The surface that the binder covered on its target, a putative endoribonuclease L-PSP, was made of helices and the loops beside them. Charged side chains lay among nonpolar ones there, and the binder, a nanobody, reached them with all three of its CDR loops.

Target sequence: MSRQVVSTNNAPAALGPYSQAIVSDVFVFVSGQIPINPASGQIESEDIVGQTKQVLKNLEAILIASGSSIANVVKTTCFLNDINEWPAMNDVYGKVFHTDPPARSAFEVGKLPKDAKIEIEAIARLNSKSSA

Starting nanobody sequence: EVQLQESGGGLVQAGGSLRLSCAASGSISDDSRRGWYRQAPGKQREVVAVIYSSGTALYVDSVKGRFTISRDNAKNTVYLQMNSLKPEDTAVYYCNVSDLFDPGSQEWGKGTLVTVSS

Folding the sequences together gives this model.
């Protein structure tokens, strides 16, 4: 049973008692991503479309650093500051998870860190190995 | 439309090195990511390495520590430095450009053959 901590400078740093992701056996558990641009350390976009794009870029960066990919995501949870923005979030989300999308929960929460409009966490599998 | 041209393939003995290049013509979005894939005879095309505009690079386990992907934005070119080559690395290598938010924008090169003799 292997357990590996994932860390990359290409997603927001873990500023607390958590890891960006943990690989355990064949699974990758990705911490909830908020729309911080890892280069600036700030939320750069003011709207749900731009923020969702940044969250999904952060997820992909962590997934690749984990030995996984967007295509291997099996579950997402989407935390929205305002459920009325679901359609706009969903349009961006659907461009990324466009084929055989993962299982999903999505719902409104009271407040997200740094007044983010969106946070997404993911569970994925490691990239498949070719059989010999 | 973006066109991709690979170069640098060839025949090399095991333990040797090659550097693949992939020059792009046309506009590539700043949000695009670039990668190298390979297809060995009788197998599916598989990812070898991916590099984002952020500089994040990931590698399939079989090439970690031996291959390095890099990019030169001024030349609109990505590279794959392949060291400590093994016969198992024999394949046609394809470069790729894709945009996470526009899956229809994906483009592939025509491929360059790498043969590693024992």
């Amino acid at each position: 049973m292997s357990r590996q901590v994932v860390s990359t400078n290409n997603a927001p740093a873990a500023l607390g008692p958590y890891s960006q992701a943990i690989v355990s056996d064949v699974f990758v558990f990705v911490s909830g991503q908020i729309p911080i641009n890892p280069a600036s350390g700030q939320i750069e976009s003011e709207d749900i479309v731009g923020q969702t794009k940044q969250v999904l870029k952060n997820l992909e960066a962590i997934l690749i650093a984990s030995g996984s990919s967007i295509a291997n995501v099996v579950k997402t949870t989407c935390f929205l500051n305002d459920i009325n923005e679901w359609p706009a979030m969903n349009d961006v989300y659907g461009k990324v998870f466009h084929t055989d999308p993962p299982a999903r929960s999505a719902f409104e929460v009271g407040k997200l860190p740094k007044d983010a409009k969106i946070e997404i966490e993911a569970i994925a599998r490691l990239n498949s190995k070719s059989s010999a | 439309e973006v066109q991709l041209q690979e170069s640098g393939g060839g025949l090399v003995q095991a333990g040797g090195s090659l550097r693949l290049s992939c020059a792009a013509s046309g506009s590539i979005s700043d949000d695009s990511r670039r990668g190298w894939y390979r297809q060995a005879p009788g197998k599916q095309r598989e990812v070898v390495a991916v590099i984002y505009s952020s500089g994040t690079a990931l590698y399939v386990d079989s090439v970690k520590g031996r291959f390095t992907i890099s990019r030169d934005n001024a030349k609109n070119t990505v590279y794959l430095q392949m060291n400590s080559l093994k016969p198992e690395d024999t394949a046609v290598y394809y470069c790729n450009v894709s945009d996470l938010f526009d899956p229809g924008s994906q483009e592939w090169g025509k491929g360059t053959l790498v043969t590693v003799s024992s």

Nothing was tested at the bench, so all structures and all effects on binding here are computed predictions. Residues are numbered sequentially along each chain, without an antibody numbering scheme.

In the starting model, the binder's Arg33 in CDR1 formed a salt bridge with the target's Glu60, which also accepted a hydrogen bond from Tyr52 in CDR2. Further along CDR2, Thr56 met the target's Asn10 and Leu58 met its Ile64. In CDR3, Leu100 lay against the target's Glu60 and Val96, Phe101 against Lys53, Leu56, Lys57, Val92 and Val96, and Pro103 against His98. Each design was made from, and compared with, the best one so far, called the incumbent.

In comparison to the starting nanobody, the binder carrying S32M showed a gain in predicted affinity. Neither serine nor methionine at this CDR1 position held a steady contact with the target. The new contacts arose in the binder's framework, where Lys43 hydrogen-bonded to the backbone of the target's Lys129 and Val60 settled against its Gly67. Methionine may have shifted how the nanobody sat, but its own contacts did not explain the gain. This design became the incumbent.

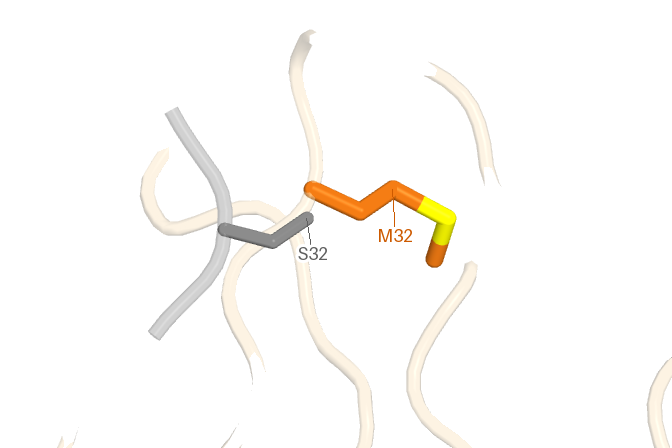
S32M is shown with no target residue near enough to draw; in the close-ups, old side chains are gray, new ones orange and target residues blue. In every panel, a dashed line is a polar contact in that particular model; the text counts only contacts that most of the models share.

L100I yielded a binder predicted to grip the target far less firmly than the incumbent did. Isoleucine kept the contacts with the target's Glu60 and Val96 but lost the one leucine had with Lys57. The binder's Lys43 also let go of Lys129, and its Val47 of Ile64. The two side chains are isomers, but isoleucine branches right beside the backbone, so shape probably mattered here as well as hydrophobicity. Leu100 stayed.

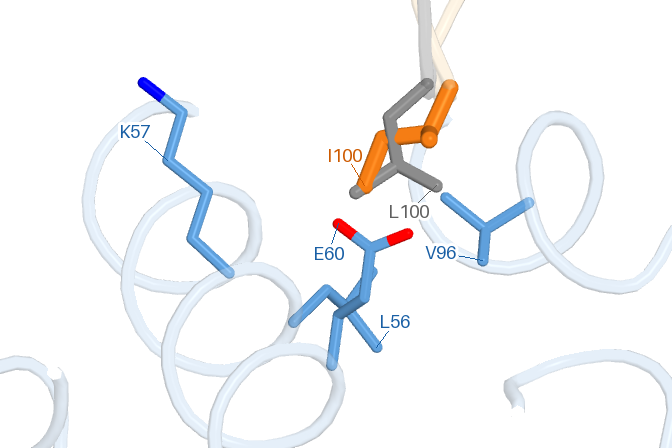
L100I is shown with the target's Leu56, Lys57, Glu60 and Val96.

T56H, in CDR2, greatly weakened predicted binding. Threonine had only grazed the target's Asn10, whereas histidine pressed against it and formed a hydrogen bond. The contacts therefore did not account for the loss, and the mutation was dropped. In general, a new hydrogen bond need not be a net gain, since both partners must give up water to form it.

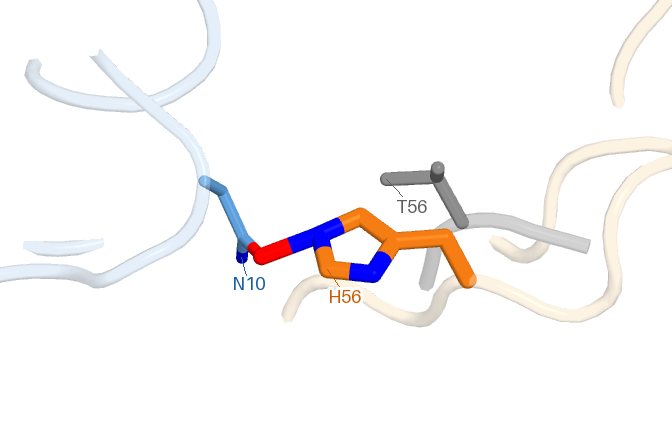
T56H is shown beside the target's Asn10.

Under F101L and P103T together, the modelled interface became much weaker. Of the target residues that Phe101 had touched, leucine retained only Lys53, losing Leu56, Lys57, Val92 and Val96. Threonine kept proline's contact with Lys95 but not with His98. Elsewhere, the binder's Ala57 lost its backbone hydrogen bond to Asn10, Val60 left Gly67, and Leu100 left Glu60. A broad aromatic ring can cover both nonpolar residues and the hydrocarbon stems of lysines, and leucine was plausibly too small for that, though the two mutations could not be judged separately. Neither was kept.

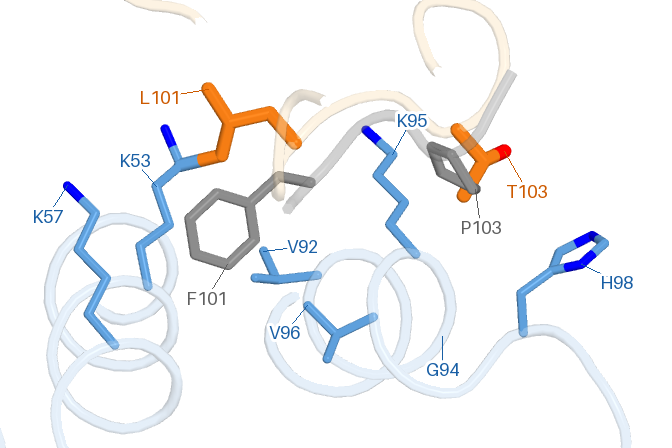
F101L and P103T are shown with target residues including Lys53, Lys57, Val92, Lys95, Val96 and His98.

Against the incumbent, the binder carrying L100I and F101I showed a large loss of predicted affinity. It could not be placed on the target with confidence, so there were no new contacts to compare with the old CDR3 packing around the target's Leu56 and Val96. L100I had already been costly alone, which left the share of F101I unknown. The incumbent stood.

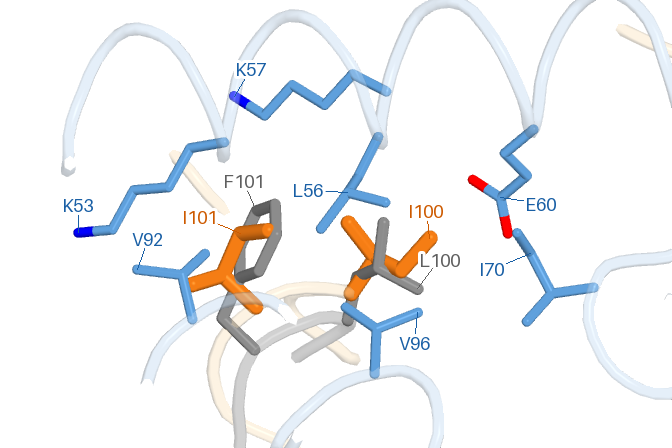
L100I and F101I are shown with the target's Lys53, Leu56, Lys57, Glu60, Ile70, Val92 and Val96.

Y59I yielded a binder expected to grip the target about as firmly as the incumbent. Both side chains at this CDR2 position merely brushed the target's Ile64 and Ala65, so the aromatic ring seemed to contribute little. A hydrogen bond appeared between the backbones of the binder's Asp61 and the target's Ile64, without evident benefit. Tyr59 was retained.

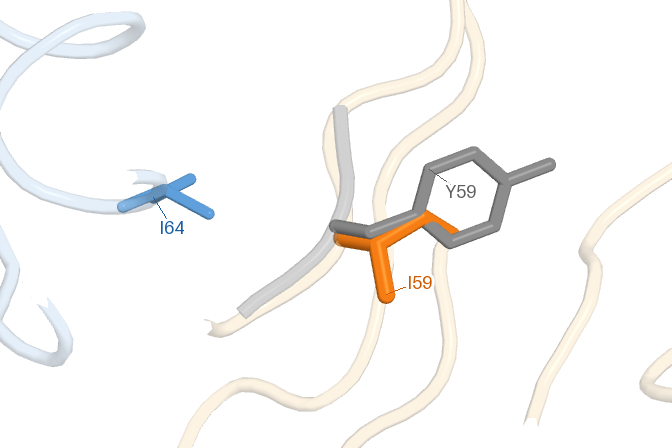
Y59I is shown near the target's Ile64.

L58A weakened binding in the prediction. Leucine, also in CDR2, had spanned the target's Asn10, Ala61 and Ile64, while alanine reached only Ile64. The binder's Val50 gained a contact with Ile64, but its Lys43 and Val60 parted from Lys129 and Gly67. Cutting the side chain back to a methyl group probably left this largely nonpolar patch underfilled, and the design was set aside.

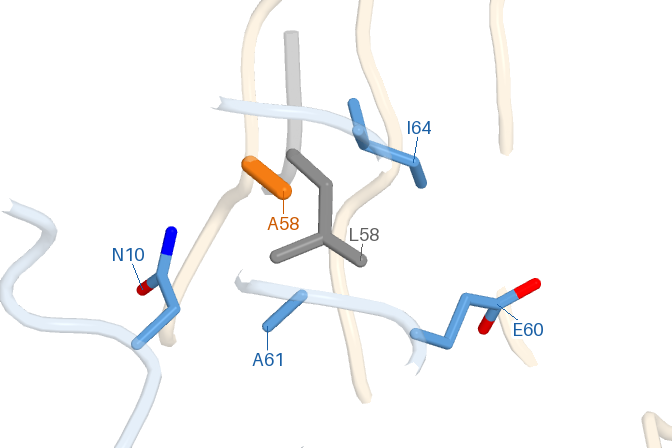
L58A is shown with the target's Asn10, Glu60, Ala61 and Ile64.

With R33Y and F101W, the computed interface became far weaker, and no reliable binding pose emerged. The pair removed the positive charge that Arg33 had offered the target's Glu60 and put a larger ring where Phe101 had fitted among Leu56, Val92 and Val96. Lost charge pairing, crowding or both could have been responsible. The incumbent was unchanged.

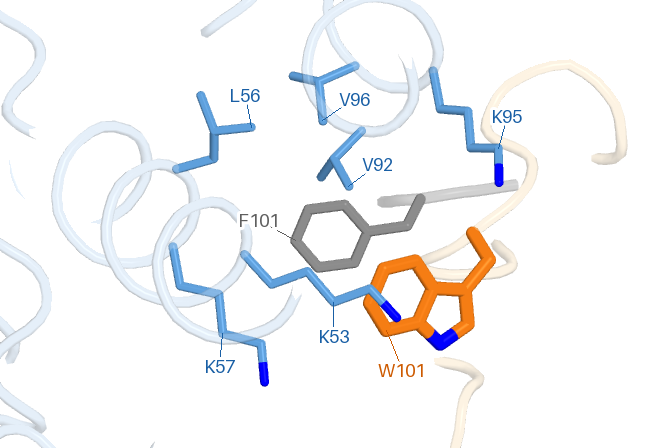
F101W is shown on the earlier design's pose, with the target's Lys53, Leu56, Lys57, Val92, Lys95 and Val96.

Relative to the incumbent, the binder carrying Y52L and F101L showed a steep fall in predicted affinity. Its position on the target was also too uncertain for contacts to be read. Leucine could not replace the hydrogen bond from Tyr52 to the target's Glu60, and the aromatic ring at the binder's position 101 was gone as well. Either change might have hurt, and neither was carried forward.

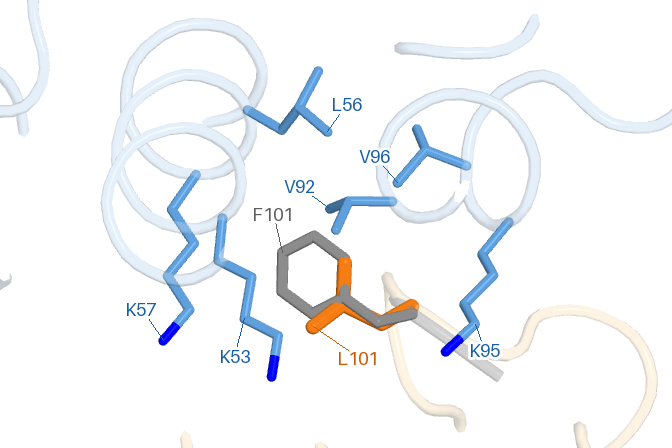
F101L is shown with the target's Lys53, Leu56, Lys57, Val92, Lys95 and Val96.

Y59T gave a binder whose modelled grip was about equal to the incumbent's. Like tyrosine, threonine only skimmed the target's Ile64 and Ala65. Aromatic, aliphatic and small polar side chains had now fared alike here, suggesting a tolerant position at the rim of the interface. Tyrosine again stayed.

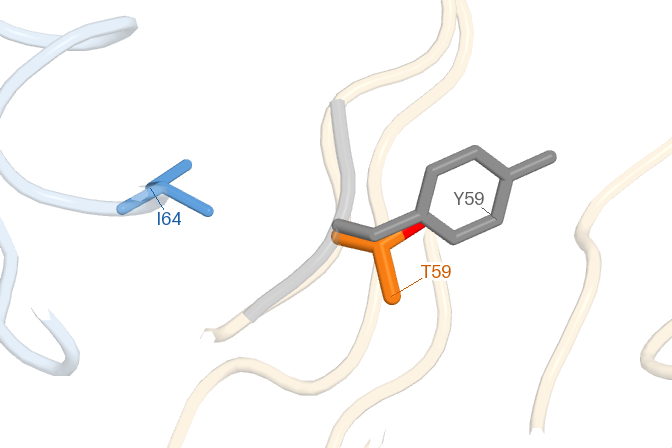
Y59T is shown near the target's Ile64.

L100V and P103L together sharply weakened predicted binding. No trustworthy pose was found, so the fate of the old contacts, from Leu100 to the target's Lys57, Glu60 and Val96 and from Pro103 to Lys95 and His98, was unknown. Valine branches beside the backbone as isoleucine does, and it is shorter still, while replacing proline can loosen a loop. Both were plausible causes, and the pair was discarded.

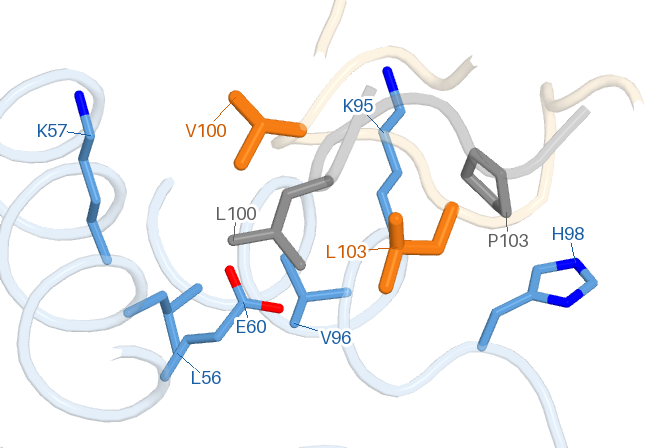
L100V and P103L are shown with the target's Leu56, Lys57, Glu60, Lys95, Val96 and His98.

Under S53G and L100M, the predicted interface became stronger. Position 53 in CDR2 had no steady target contact as either serine or glycine. In CDR3, methionine kept leucine's contacts with the target's Glu60 and Val96, gave up Lys57, and reached Leu56 and Ile70. Its long, flexible, unbranched chain appeared to extend further into the nonpolar surface between the helices. That made L100M the more visible explanation, but glycine could have helped by freeing the CDR2 backbone, and neither was tried alone. Both passed into the new incumbent.

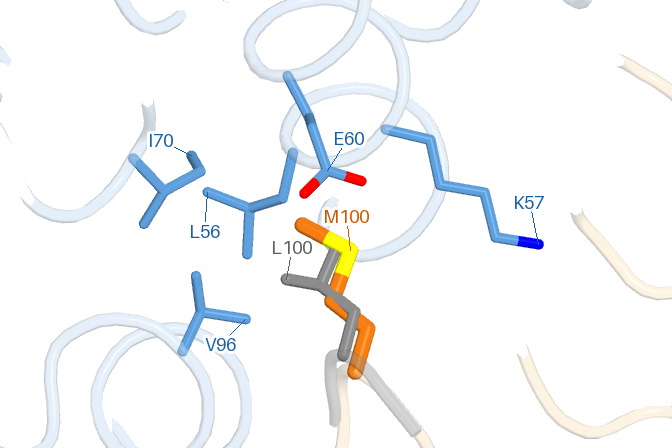
L100M is shown with the target's Leu56, Lys57, Glu60, Ile70 and Val96.

Compared with that incumbent, the binder carrying Y52R showed a gain in computed affinity. Tyrosine's hydrogen bond to the target's Glu60 gave way to a salt bridge, and arginine also lay along Lys57 and hydrogen-bonded to its backbone. The binder's Leu58 gained a contact with Glu60 too. Arginine likely suited the spot because its charged tip could serve both a carboxylate and a backbone carbonyl while its stem provided packing. This design took over as the incumbent.

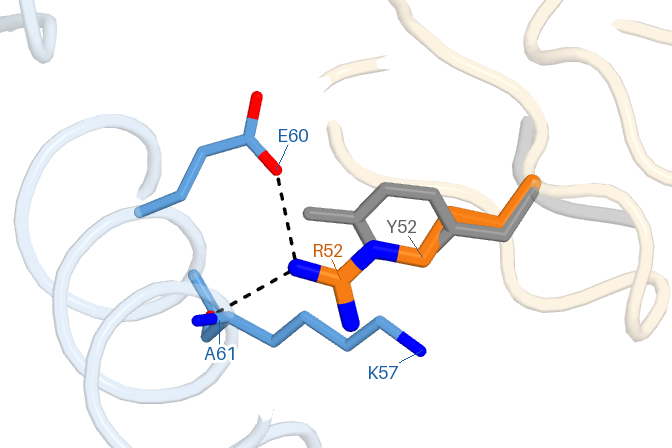
Y52R is shown with the target's Lys57, Glu60 and Ala61.

M100L with F101L yielded a binder predicted to hold the target much less firmly. Leucine at position 100 lost methionine's reach to the target's Leu56 and Ile70, and leucine at 101 once more touched only Lys53. The binder's Val47, Leu58 and Pro103 also came away from Ile64, Glu60 and Lys95, respectively. The loss fitted the idea that CDR3 needed to fill this nonpolar surface, although it could not be divided between the mutations. Met100 and Phe101 remained.

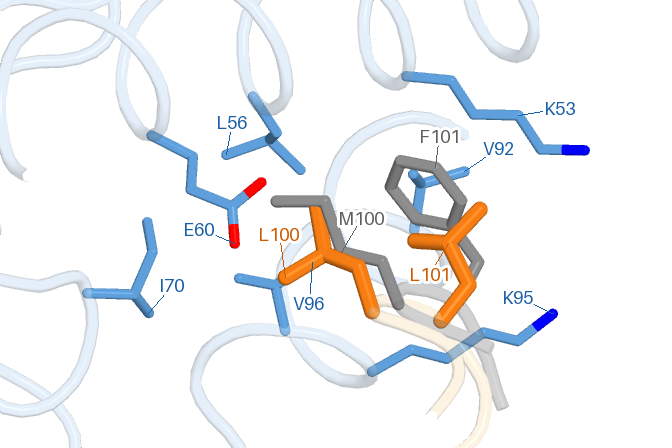
M100L and F101L are shown with the target's Lys53, Leu56, Glu60, Ile70, Val92, Lys95 and Val96.

T56G and P103V together weakened modelled binding. Glycine gave up threonine's contact with the target's Asn10, while valine preserved proline's contacts with Lys95 and His98. The binder's Lys43 gained packing against Lys129, and its Leu58 lost touch with Glu60. Both mutations allow the backbone more freedom, so floppier loops may have mattered as well as the missing contact. The pair was not adopted.

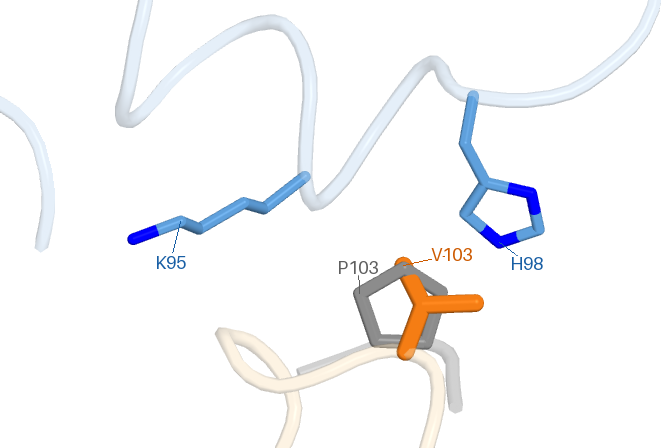
P103V is shown with the target's Lys95 and His98.

Under R33Y alone, the predicted interface became weaker. Tyrosine still reached the target's Glu60, resting against it and donating a hydrogen bond, but the salt bridge was gone, as was the contact between the binder's Leu58 and Glu60. The likeliest reading was that a neutral hydrogen bond did not fully replace a positive charge beside this glutamate. Arg33 was kept.

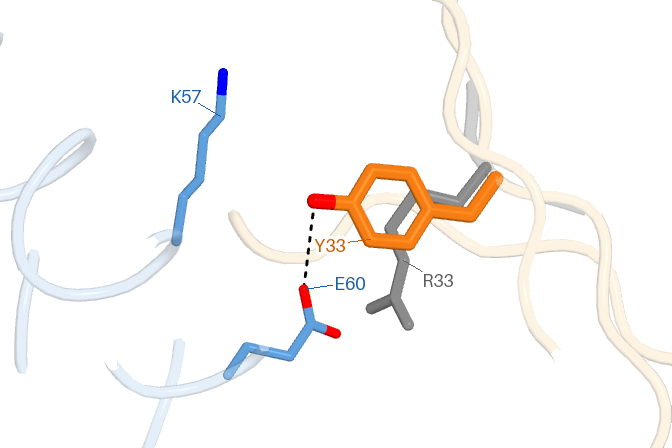
R33Y is shown with the target's Lys57 and Glu60.

In comparison to the incumbent, the binder carrying L58D showed a large drop in predicted affinity. Aspartate hydrogen-bonded to the target's Asn10 and still touched Ala61 and Ile64, but it lost leucine's contact with Glu60. The binder's Arg52 also lost both its packing and its hydrogen bond with Lys57. A negative charge was probably ill suited to a nonpolar patch next to a glutamate, and it may have drawn Arg52 out of place. Leu58 stayed.

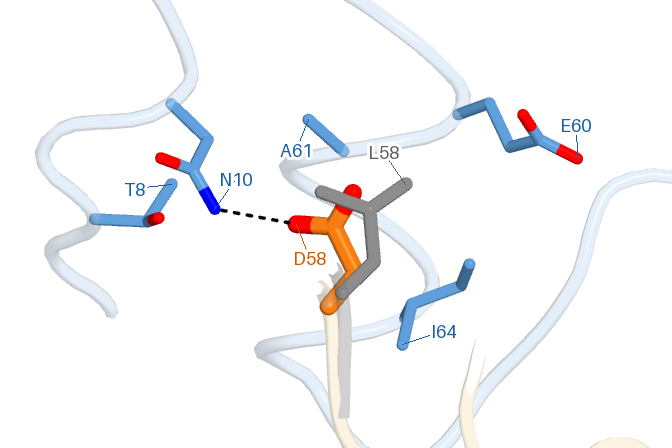
L58D is shown with the target's Thr8, Asn10, Glu60, Ala61 and Ile64.

The best design overall carried S32M, Y52R, S53G and L100M. It was predicted to bind far better than the starting nanobody, and its interface was modelled with confidence.

Final nanobody sequence: EVQLQESGGGLVQAGGSLRLSCAASGSISDDMRRGWYRQAPGKQREVVAVIRGSGTALYVDSVKGRFTISRDNAKNTVYLQMNSLKPEDTAVYYCNVSDMFDPGSQEWGKGTLVTVSS

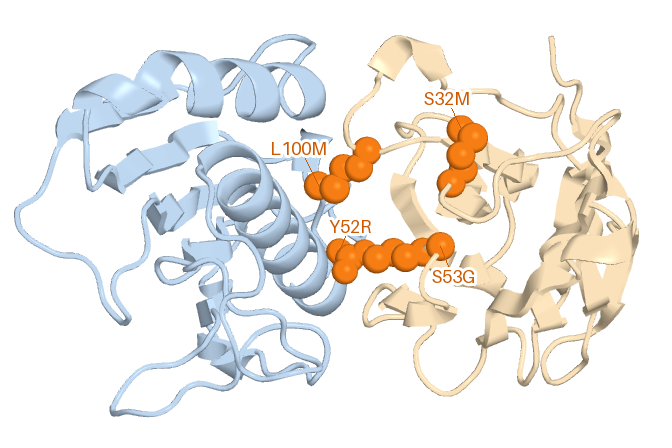
The whole final complex is shown with the target in pale blue, the binder in pale orange and the side chains that differ from the start as orange spheres.

Taken together, the predictions favored positive charge around the target's Glu60, with arginine outdoing tyrosine at both positions 33 and 52 of the binder. They also favored nonpolar CDR3 side chains over the target's Leu56, Ile70, Val92 and Val96. At binder position 100 that meant a long, flexible chain such as methionine, with the caveat that it arrived together with Gly53. At 101 it meant phenylalanine: every design that replaced it fared much worse, though each also carried a second mutation.

Around that core, the predictions favored leucine at binder position 58 to cover the target's Ala61 and Ile64, threonine at 56 beside Asn10 and, less certainly, proline at 103 against Lys95 and His98. Met32 helped for reasons its contacts left unclear, and position 59 tolerated both substitutions tried. The changes to avoid, on this computed evidence, were branching next to the backbone at 100, a tiny or acidic side chain at 58, histidine at 56, and any loss of the positive charges facing the target's Glu60.